Researcher: An isoleucine juts from one of the target's helices, directly beneath the helix of our 94-residue minibinder. The target is the lactose-specific IIa component of the PTS system from Bacillota.

The target sequence: MSLIAGAGDSKSDSMEAIIAAKKGDFQAARDFIEKASASMEKTHEIQTQLIRDEMTGNSRETTLLMVHAQDHLCSAQLLRDLAIEFTDLYELVMKGREKE

The starting binder: SDKEESVTFEIYMYFGGKSFLARADVEITFKDDGTTTLNFDITLTDSDGKVVVLKETKDFDASGLSPENARMKAHLLARMISRQNTYDMVKANA

Here is the predicted structure of the unmutated complex.
Amino acid sequence: MSLIAGAGDSKSDSMEAIIAAKKGDFQAARDFIEKASASMEKTHEIQTQLIRDEMTGNSRETTLLMVHAQDHLCSAQLLRDLAIEFTDLYELVMKGREKE
Amino acid sequence: SDKEESVTFEIYMYFGGKSFLARADVEITFKDDGTTTLNFDITLTDSDGKVVVLKETKDFDASGLSPENARMKAHLLARMISRQNTYDMVKANA
């Protein structure tokens, strides 16, 4: 599993969480956020090994690949964080309407 | 002589029902002996205001790299290691 693939899985699950939250299915939204988090954990395990390889000089051509992969990792983390915020916002709005 | 650069990253994470903000200050030293040193000073603050600090030093052999490639690798590693350390700190404190 590559950094790019793991980040992509997390982005997909983060978007599914937002979609579920928009429909008011907050349990599904949180389940998708957990899936996105699990994908990020696996991706960070891969990153740990890549850092170790770079620190020991075992990966000359990975510099360009690592730059690209870092963009995906950063965007995946941001999207997951936003999915949490959107889920919280939809829940606040929709539960506020229920109490009225 | 040695050359020094610094870079700062702000990293936001949500984990275990809490939000976290890390500020990672990284000093990069390009030594005359071909070693590049990364000095990390990471402050993690959670949504309750709790603060955790991590300081760490890492280095790598850049003697086979052009100055431009050594710099690119140092900045890339600074970001990657800061994110990884932040992730590990968040997991430990979530």
């Amino acid at each position: 599993m590559s950094l790019i693939a793991g980040a992509g899985d997390s982005k997909s699950d983060s978007m599914e969480a937002i979609i579920a939250a928009k429909k008011g299915d907050f349990q599904a939204a949180r389940d998708f956020i957990e899936k996105a988090s699990a994908s990020m954990e696996k991706t960070h395990e891969i990153q740990t090994q890549l850092i170790r390889d770079e620190m020991t000089g075992n990966s000359r051509e990975t510099t360009l690949l690592m730059v690209h992969a870092q963009d995906h990792l950063c965007s995946a983390q941001l999207l997951r964080d936003l999915a949490i915020e959107f889920t919280d916002l939809y829940e606040l709005v929709m539960k506020g309407r229920e109490k009225e | 002589s040695d050359k020094e650069e610094s870079v700062t990253f702000e990293i936001y994470m949500y984990f275990g029902g809490k939000s976290f903000l890390a500020r990672a200050d990284v000093e990069i030293t390009f030594k005359d002996d071909g070693t590049t040193t990364l000095n990390f000073d990471i402050t993690l603050t959670d949504s309750d205001g709790k603060v955790v600090v991590l300081k760490e030093t890492k280095d790598f052999d850049a003697s086979g790299l052009s100055p431009e490639n050594a710099r690119m690798k140092a900045h890339l590693l600074a970001r990657m290691i800061s994110r990884q350390n932040t992730y590990d700190m968040v997991k430990a404190n979530a």

Modeller: That is the target's Ile51. Every structure and binding effect we discuss is a computational prediction, not a measurement. Each variant is compared with the parent, meaning the best design so far.

Researcher: On the binder's helix, Lys73 forms a salt bridge with the target's Glu54 and a hydrogen bond to its backbone. Is Lys73 to Arg bad news for predicted binding?

Modeller: No, good news: predicted binding rises, and this variant becomes the parent. Arginine keeps the salt bridge but loses the backbone bond, while the binder's Met80 gains contact with the target's Leu50. The broader charged group may suit Glu54 better.

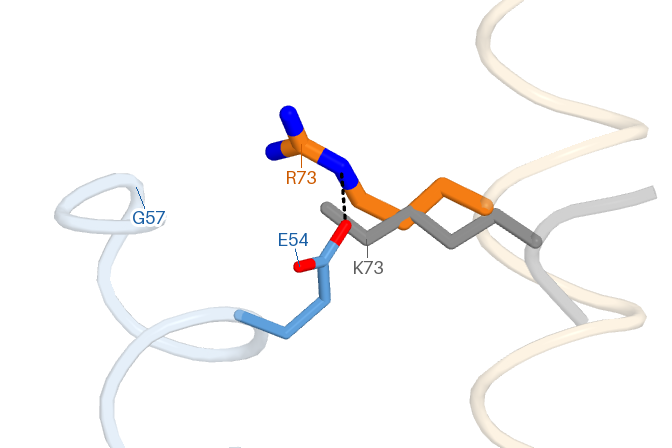
Binder Lys73 to Arg beside target Glu54 and Gly57, with the old side chain gray, the new one orange and target residues blue. Throughout, dashed lines are the polar contacts of just the one model drawn; a bond that most other predictions lack is treated as absent in the text.

Researcher: The binder's helical Gln84 rests against the target's His44 and Ile51. With Gln84 to Phe, should we expect improvement?

Modeller: No, expect a steep decline. The binder has no reliable placement, so there are no new contacts to read. A rigid ring may be too bulky for this partly polar spot.

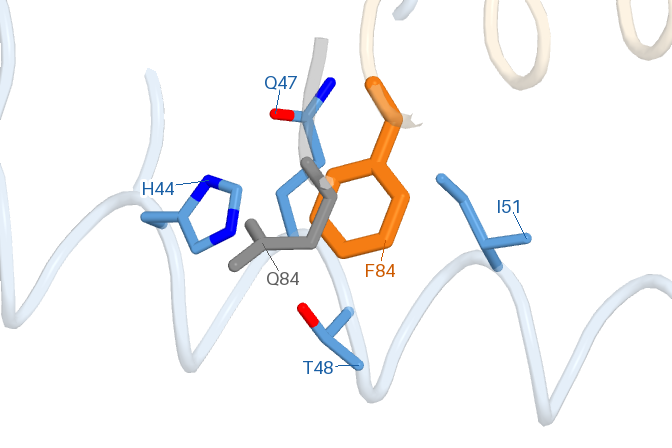
Binder Gln84 to Phe, with target His44, Gln47, Thr48 and Ile51.

Researcher: Near the end of the binder's helix, Lys91 pairs with the target's Glu41. Is predicted binding lost with Lys91 to Tyr?

Modeller: Yes, it declines sharply, and the modelled complex becomes uncertain. Tyrosine removes a positive charge and adds a ring near an acidic residue; either could be responsible.

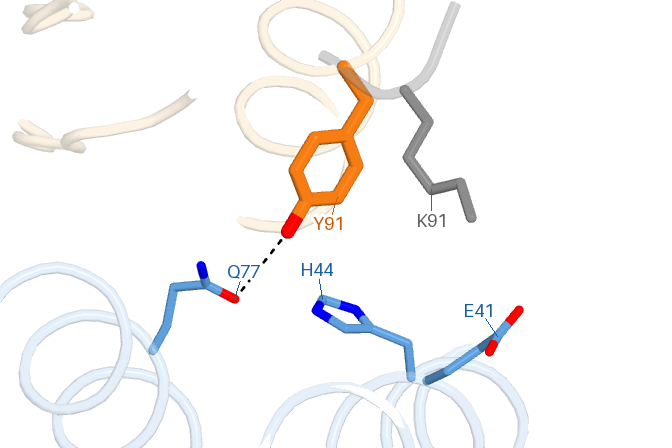
Binder Lys91 to Tyr, with target Glu41, His44 and Gln77.

Researcher: Midway along the binder's helix, Met80 nestles among the target's Gln47, Leu50, Ile51, Met66 and Gln70. Is Met80 to Tyr predicted to bind better or worse than the parent?

Modeller: Much worse, with no convincing bound arrangement predicted. Methionine can bend to fit among those neighbours, which a flat aromatic ring probably cannot.

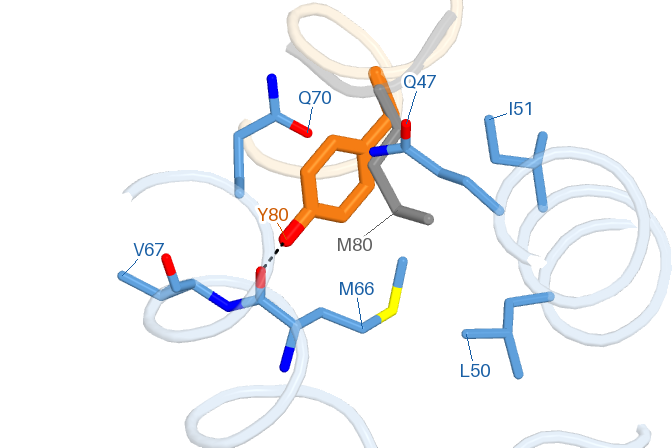
Binder Met80 to Tyr, among target Gln47, Leu50, Ile51, Met66 and Gln70.

Researcher: The binder's helical Arg83 lies against the target's Leu73, Cys74 and Gln77, and hydrogen-bonds to the backbone of that leucine. Would Arg83 to Trp make the modelled complex more or less stable?

Modeller: Less stable, by the prediction. Tryptophan touches the same residues but lacks the hydrogen bond, which may explain the cost. New contacts elsewhere, including a salt bridge from the binder's Arg79 to the target's Asp71, apparently do not compensate.

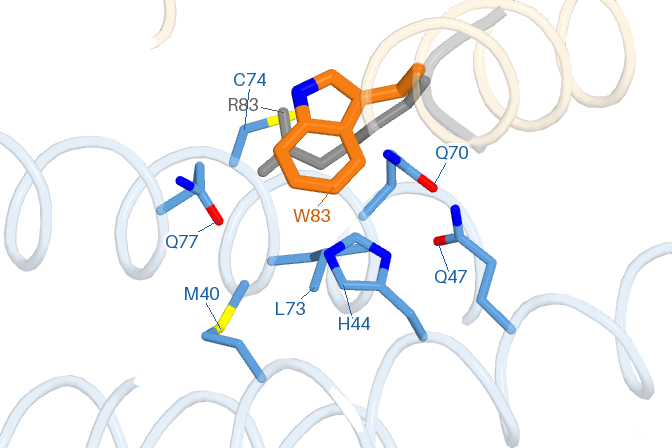
Binder Arg83 to Trp, with target residues including Leu73, Cys74 and Gln77.

Researcher: Ile81, on the binder's helix, meets the target's Ile51. Is Ile81 to Phe expected to engage the target more strongly?

Modeller: No, far less strongly, and the prediction offers no dependable complex. Both side chains are hydrophobic, so size or shape is the likely problem.

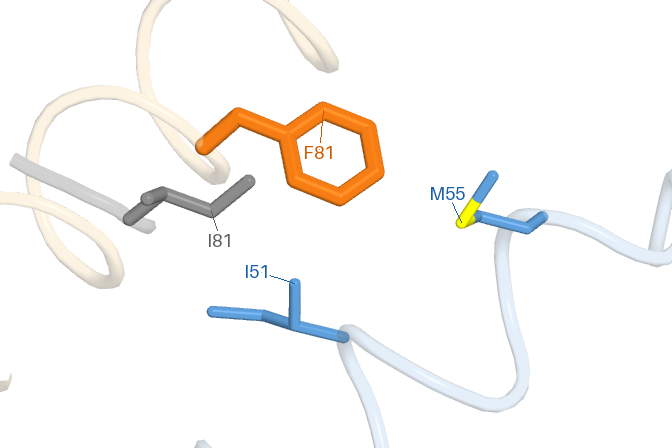
Binder Ile81 to Phe, with target Ile51 and Met55.

Researcher: The binder's helical Tyr87 leans on the target's His44 and Glu41, hydrogen-bonding to the latter. Does Tyr87 to Asn spell trouble?

Modeller: Yes, predicted binding suffers badly. Asparagine only grazes the target's His44 and Gln77, and the binder's Tyr14 loses its backbone hydrogen bonds to the target's Arg80 and Asp81. The ring at 87 may help seat the whole binder.

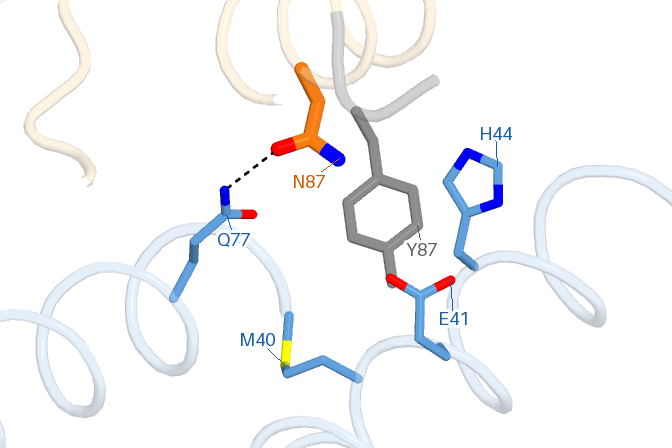
Binder Tyr87 to Asn, with target Met40, Glu41, His44 and Gln77.

Researcher: On the binder's first strand, Met13 touches the target's Gln77. If we introduce Met13 to Lys, should the binder improve?

Modeller: No, expect a decline. Lysine still reaches Gln77, but the neighbouring binder Tyr14 loses its backbone bond to the target's Arg80 and its contact with the target's Ile84. A positive charge here, not far from that arginine, may unsettle the strand.

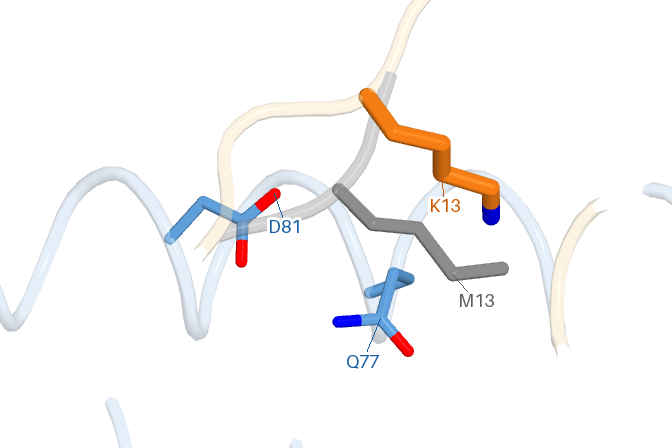
Binder Met13 to Lys, with target Gln77 and Asp81.

Researcher: Back to the binder's Met80, tucked against the target's Leu50, Ile51 and Met66. Does Met80 to Trp cost predicted binding?

Modeller: Yes, a great deal, and no trustworthy complex emerges. Together with the tyrosine result, this suggests the pocket cannot accommodate a large, rigid ring.

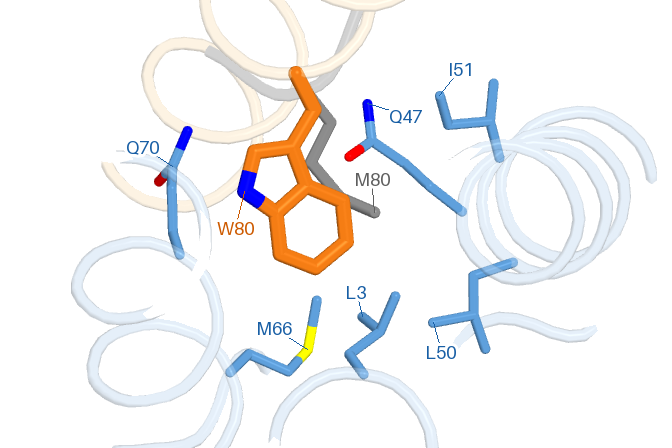
Binder Met80 to Trp, among target Gln47, Leu50, Ile51, Met66 and Gln70.

Researcher: The binder's helical Leu77 sits against the target's Glu54 and Met55. Suppose I'm considering ordering Leu77 to His: is it better or worse than the parent?

Modeller: Worse; predicted binding drops steeply, and the binder's position is unresolved. A polar ring is probably a poor substitute for leucine against methionine and the carbon stem of glutamate.

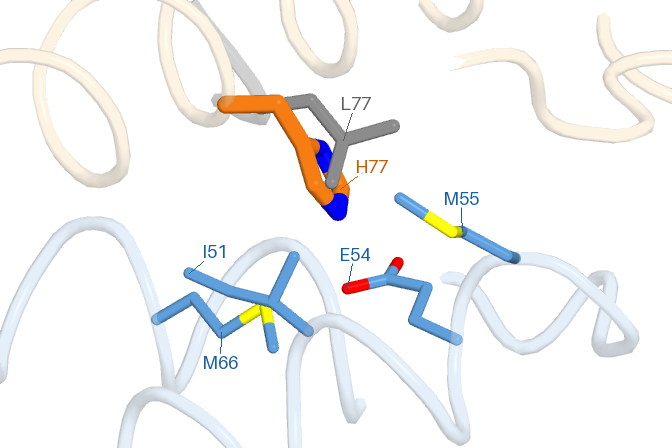
Binder Leu77 to His, with target Ile51, Glu54, Met55 and Met66.

Researcher: Take the binder's Ile81 again, in contact with the target's Ile51. With Ile81 to Tyr, would the computed complex be more or less stable?

Modeller: Far less stable in the prediction, with no credible docking. Tyrosine fares like phenylalanine, which points to the ring's bulk more than to the hydroxyl.

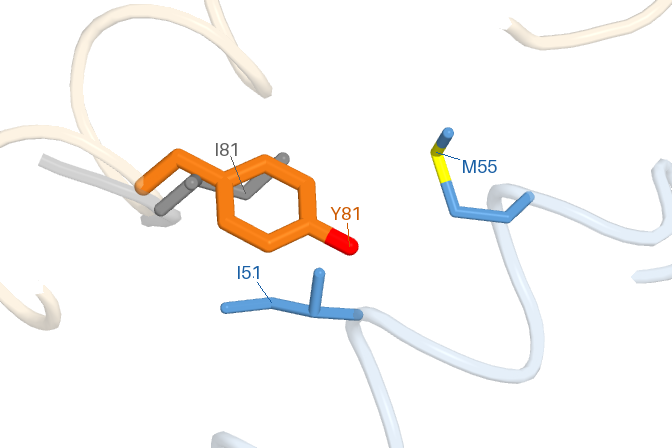
Binder Ile81 to Tyr, with target Ile51 and Met55.

Researcher: The binder's Gln84 to Asn shortens the side chain lying on the target's His44 and Ile51. Will that swap strengthen the predicted engagement?

Modeller: No, it is predicted to be about as strong, so the parent keeps glutamine. Asparagine retains those contacts and hydrogen-bonds to the target's His44 and Thr48. Either modest amide seems to fit, and the added bonds bring no clear gain.

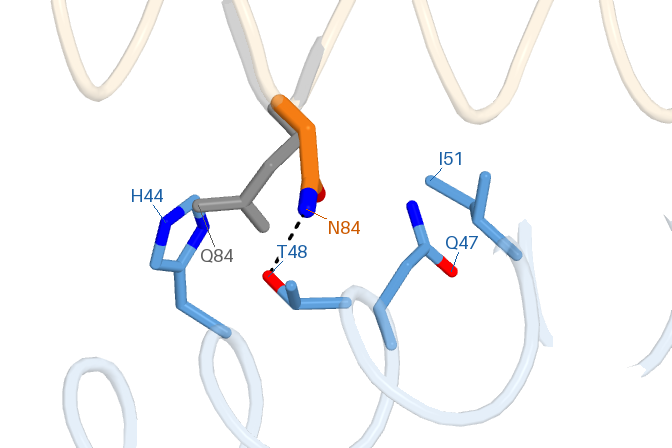
Binder Gln84 to Asn, with target His44, Gln47, Thr48 and Ile51.

Researcher: On the binder's first strand, Tyr14 makes backbone hydrogen bonds with the target's Arg80 and Asp81. It also lies along the target's Asp81, Ile84 and Glu85, hydrogen-bonding to the last. Is Tyr14 to Arg bad news?

Modeller: No, predicted binding rises, and Arg14 joins Arg73 in the parent. Arginine preserves the backbone bonds and packing while forming a salt bridge with Glu85. The binder's Arg79 also pairs with the target's Asp71. A long side chain with a positive tip plausibly complements this acidic patch.

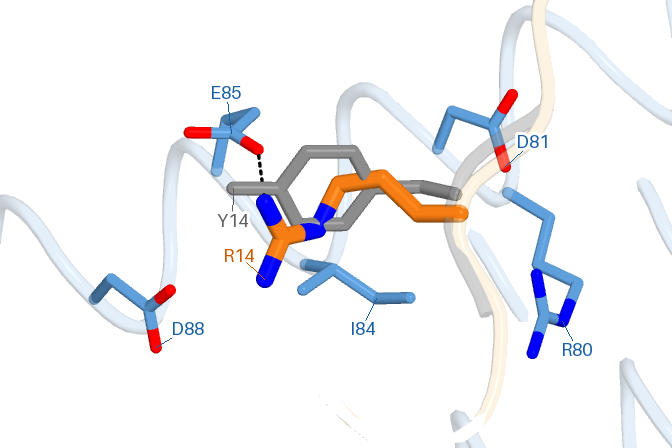
Binder Tyr14 to Arg, with target Arg80, Asp81, Ile84, Glu85 and Asp88.

Researcher: In this parent, Leu77 still contacts the target's Glu54 and Met55. Should we expect an improvement from Leu77 to Tyr?

Modeller: No, expect a large decline. Tyrosine keeps both contacts and even hydrogen-bonds to Glu54, but the binder's Arg73 stops packing there and bonds to the target's Thr63 and Arg60 backbone. As with histidine, a ring seems to fit poorly where leucine sits.

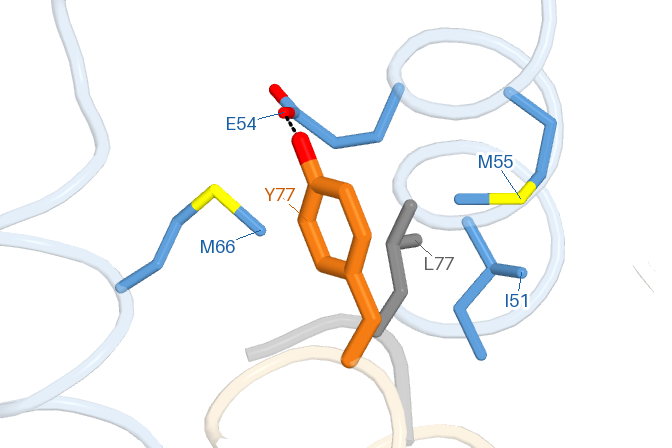
Binder Leu77 to Tyr, with target Ile51, Glu54, Met55 and Met66.

Researcher: The binder's Tyr87 still lies against the target's Glu41 and His44. Is predicted binding lost with Tyr87 to Gln?

Modeller: Yes, it falls a long way. Glutamine reaches His44 but not Glu41, and the binder's Met80 loses its packing against the target's Gln47. Neither amide replaces tyrosine, suggesting that its broad aromatic face matters.

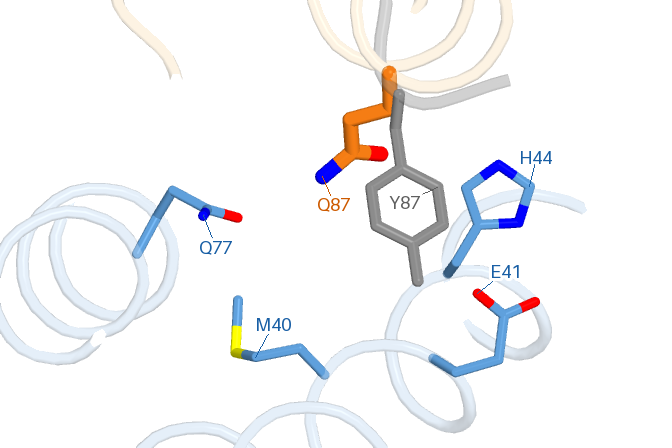
Binder Tyr87 to Gln, with target Met40, Glu41, His44 and Gln77.

Researcher: Consider the binder's Met13, resting on the target's Gln77. Does Met13 to Asn come out better or worse than the parent?

Modeller: Neither; predicted binding is about the same, and methionine stays. Asparagine merely brushes the target's Gln77 and Asp81, while the binder's Arg14 gains a salt bridge to the target's Asp88. Close packing at 13 looks dispensable, consistent with charge being lysine's problem.

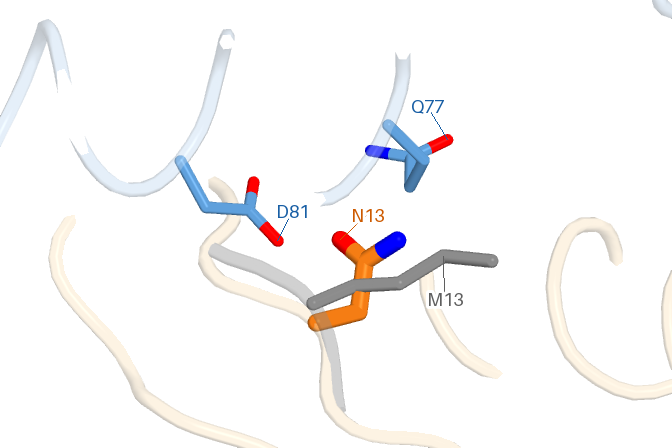
Binder Met13 to Asn, with target Gln77 and Asp81.

Researcher: On the same binder strand, Phe15 lies against the target's Arg80. Would Phe15 to Glu leave the modelled complex more or less stable?

Modeller: More stable, as predicted, so the swap is carried forward. Glutamate forms a salt bridge with Arg80, and the binder's Arg14 adds one with the target's Asp88. Better charge matching probably explains the gain. The binder's Tyr87 and Lys91 lose their bonds to the target's Glu41, so those bonds appear nonessential.

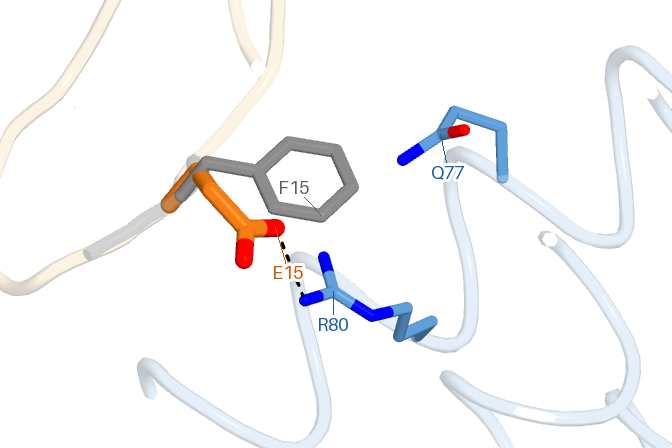
Binder Phe15 to Glu, with target Gln77 and Arg80.

Researcher: The binder's helical Leu76 covers the target's Met66 and Val67. Is Leu76 to Val expected to grip the target more strongly?

Modeller: No, it is expected to bind less strongly, so leucine stays. Valine scarcely reaches the target's Thr63, Met66 and Val67. It is probably too short, and its branching close to the backbone is also less suited to a helix.

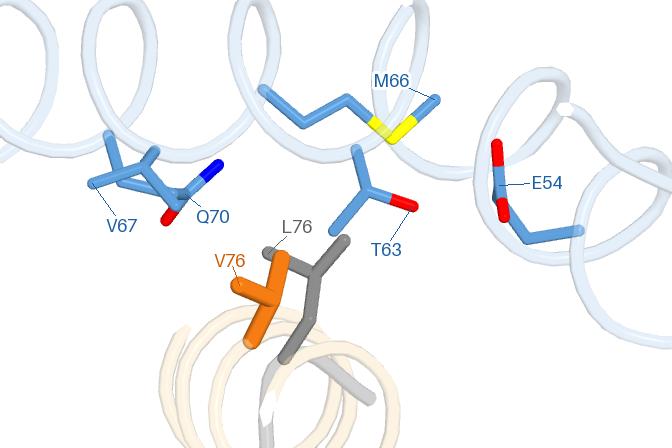
Binder Leu76 to Val, with target residues including Thr63, Met66 and Val67.

Researcher: Which design is best overall?

Modeller: The one combining Lys73 to Arg, Tyr14 to Arg and Phe15 to Glu. Its predicted binding is far better than the starting binder's, and its interface is modelled with confidence.

Its sequence: SDKEESVTFEIYMREGGKSFLARADVEITFKDDGTTTLNFDITLTDSDGKVVVLKETKDFDASGLSPENARMRAHLLARMISRQNTYDMVKANA

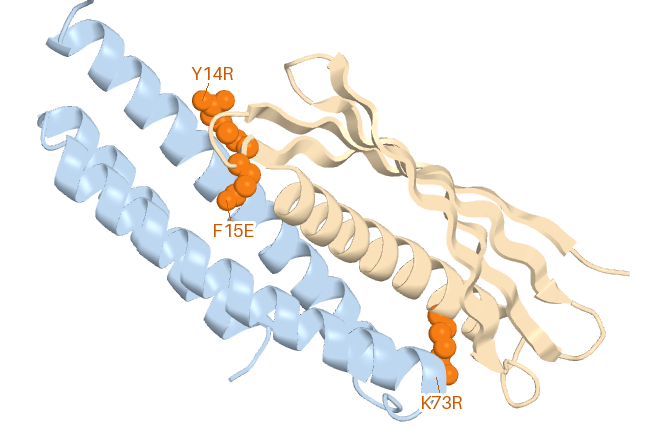
The whole final complex, with the target pale blue, the binder pale orange and side chains that differ from the start as orange spheres.

Researcher: So what does this target want from a binder?

Modeller: The predictions favor a helix with nonaromatic hydrophobic side chains at its core. The binder's Leu76, Leu77, Met80 and Ile81 cover the patch around the target's Ile51, Met55, Met66 and Val67. Beside the target's His44, they favor a modest amide at binder position 84 and tyrosine at 87.

Around that core, they favor complementary charges: binder Arg73 with target Glu54, binder Arg14 with target Glu85 and Asp88, and binder Glu15 with target Arg80. The binder's Arg79 also pairs with the target's Asp71, though no swap tests it.

On the binder, the predictions argue against rings at 77, 80, 81 and 84, tryptophan at 83, tyrosine at 91, amides at 87, valine at 76 and lysine at 13. Extra hydrogen bonds alone do not assure a predicted gain; the favored designs preserve the fit of the core and match the charges at its rim.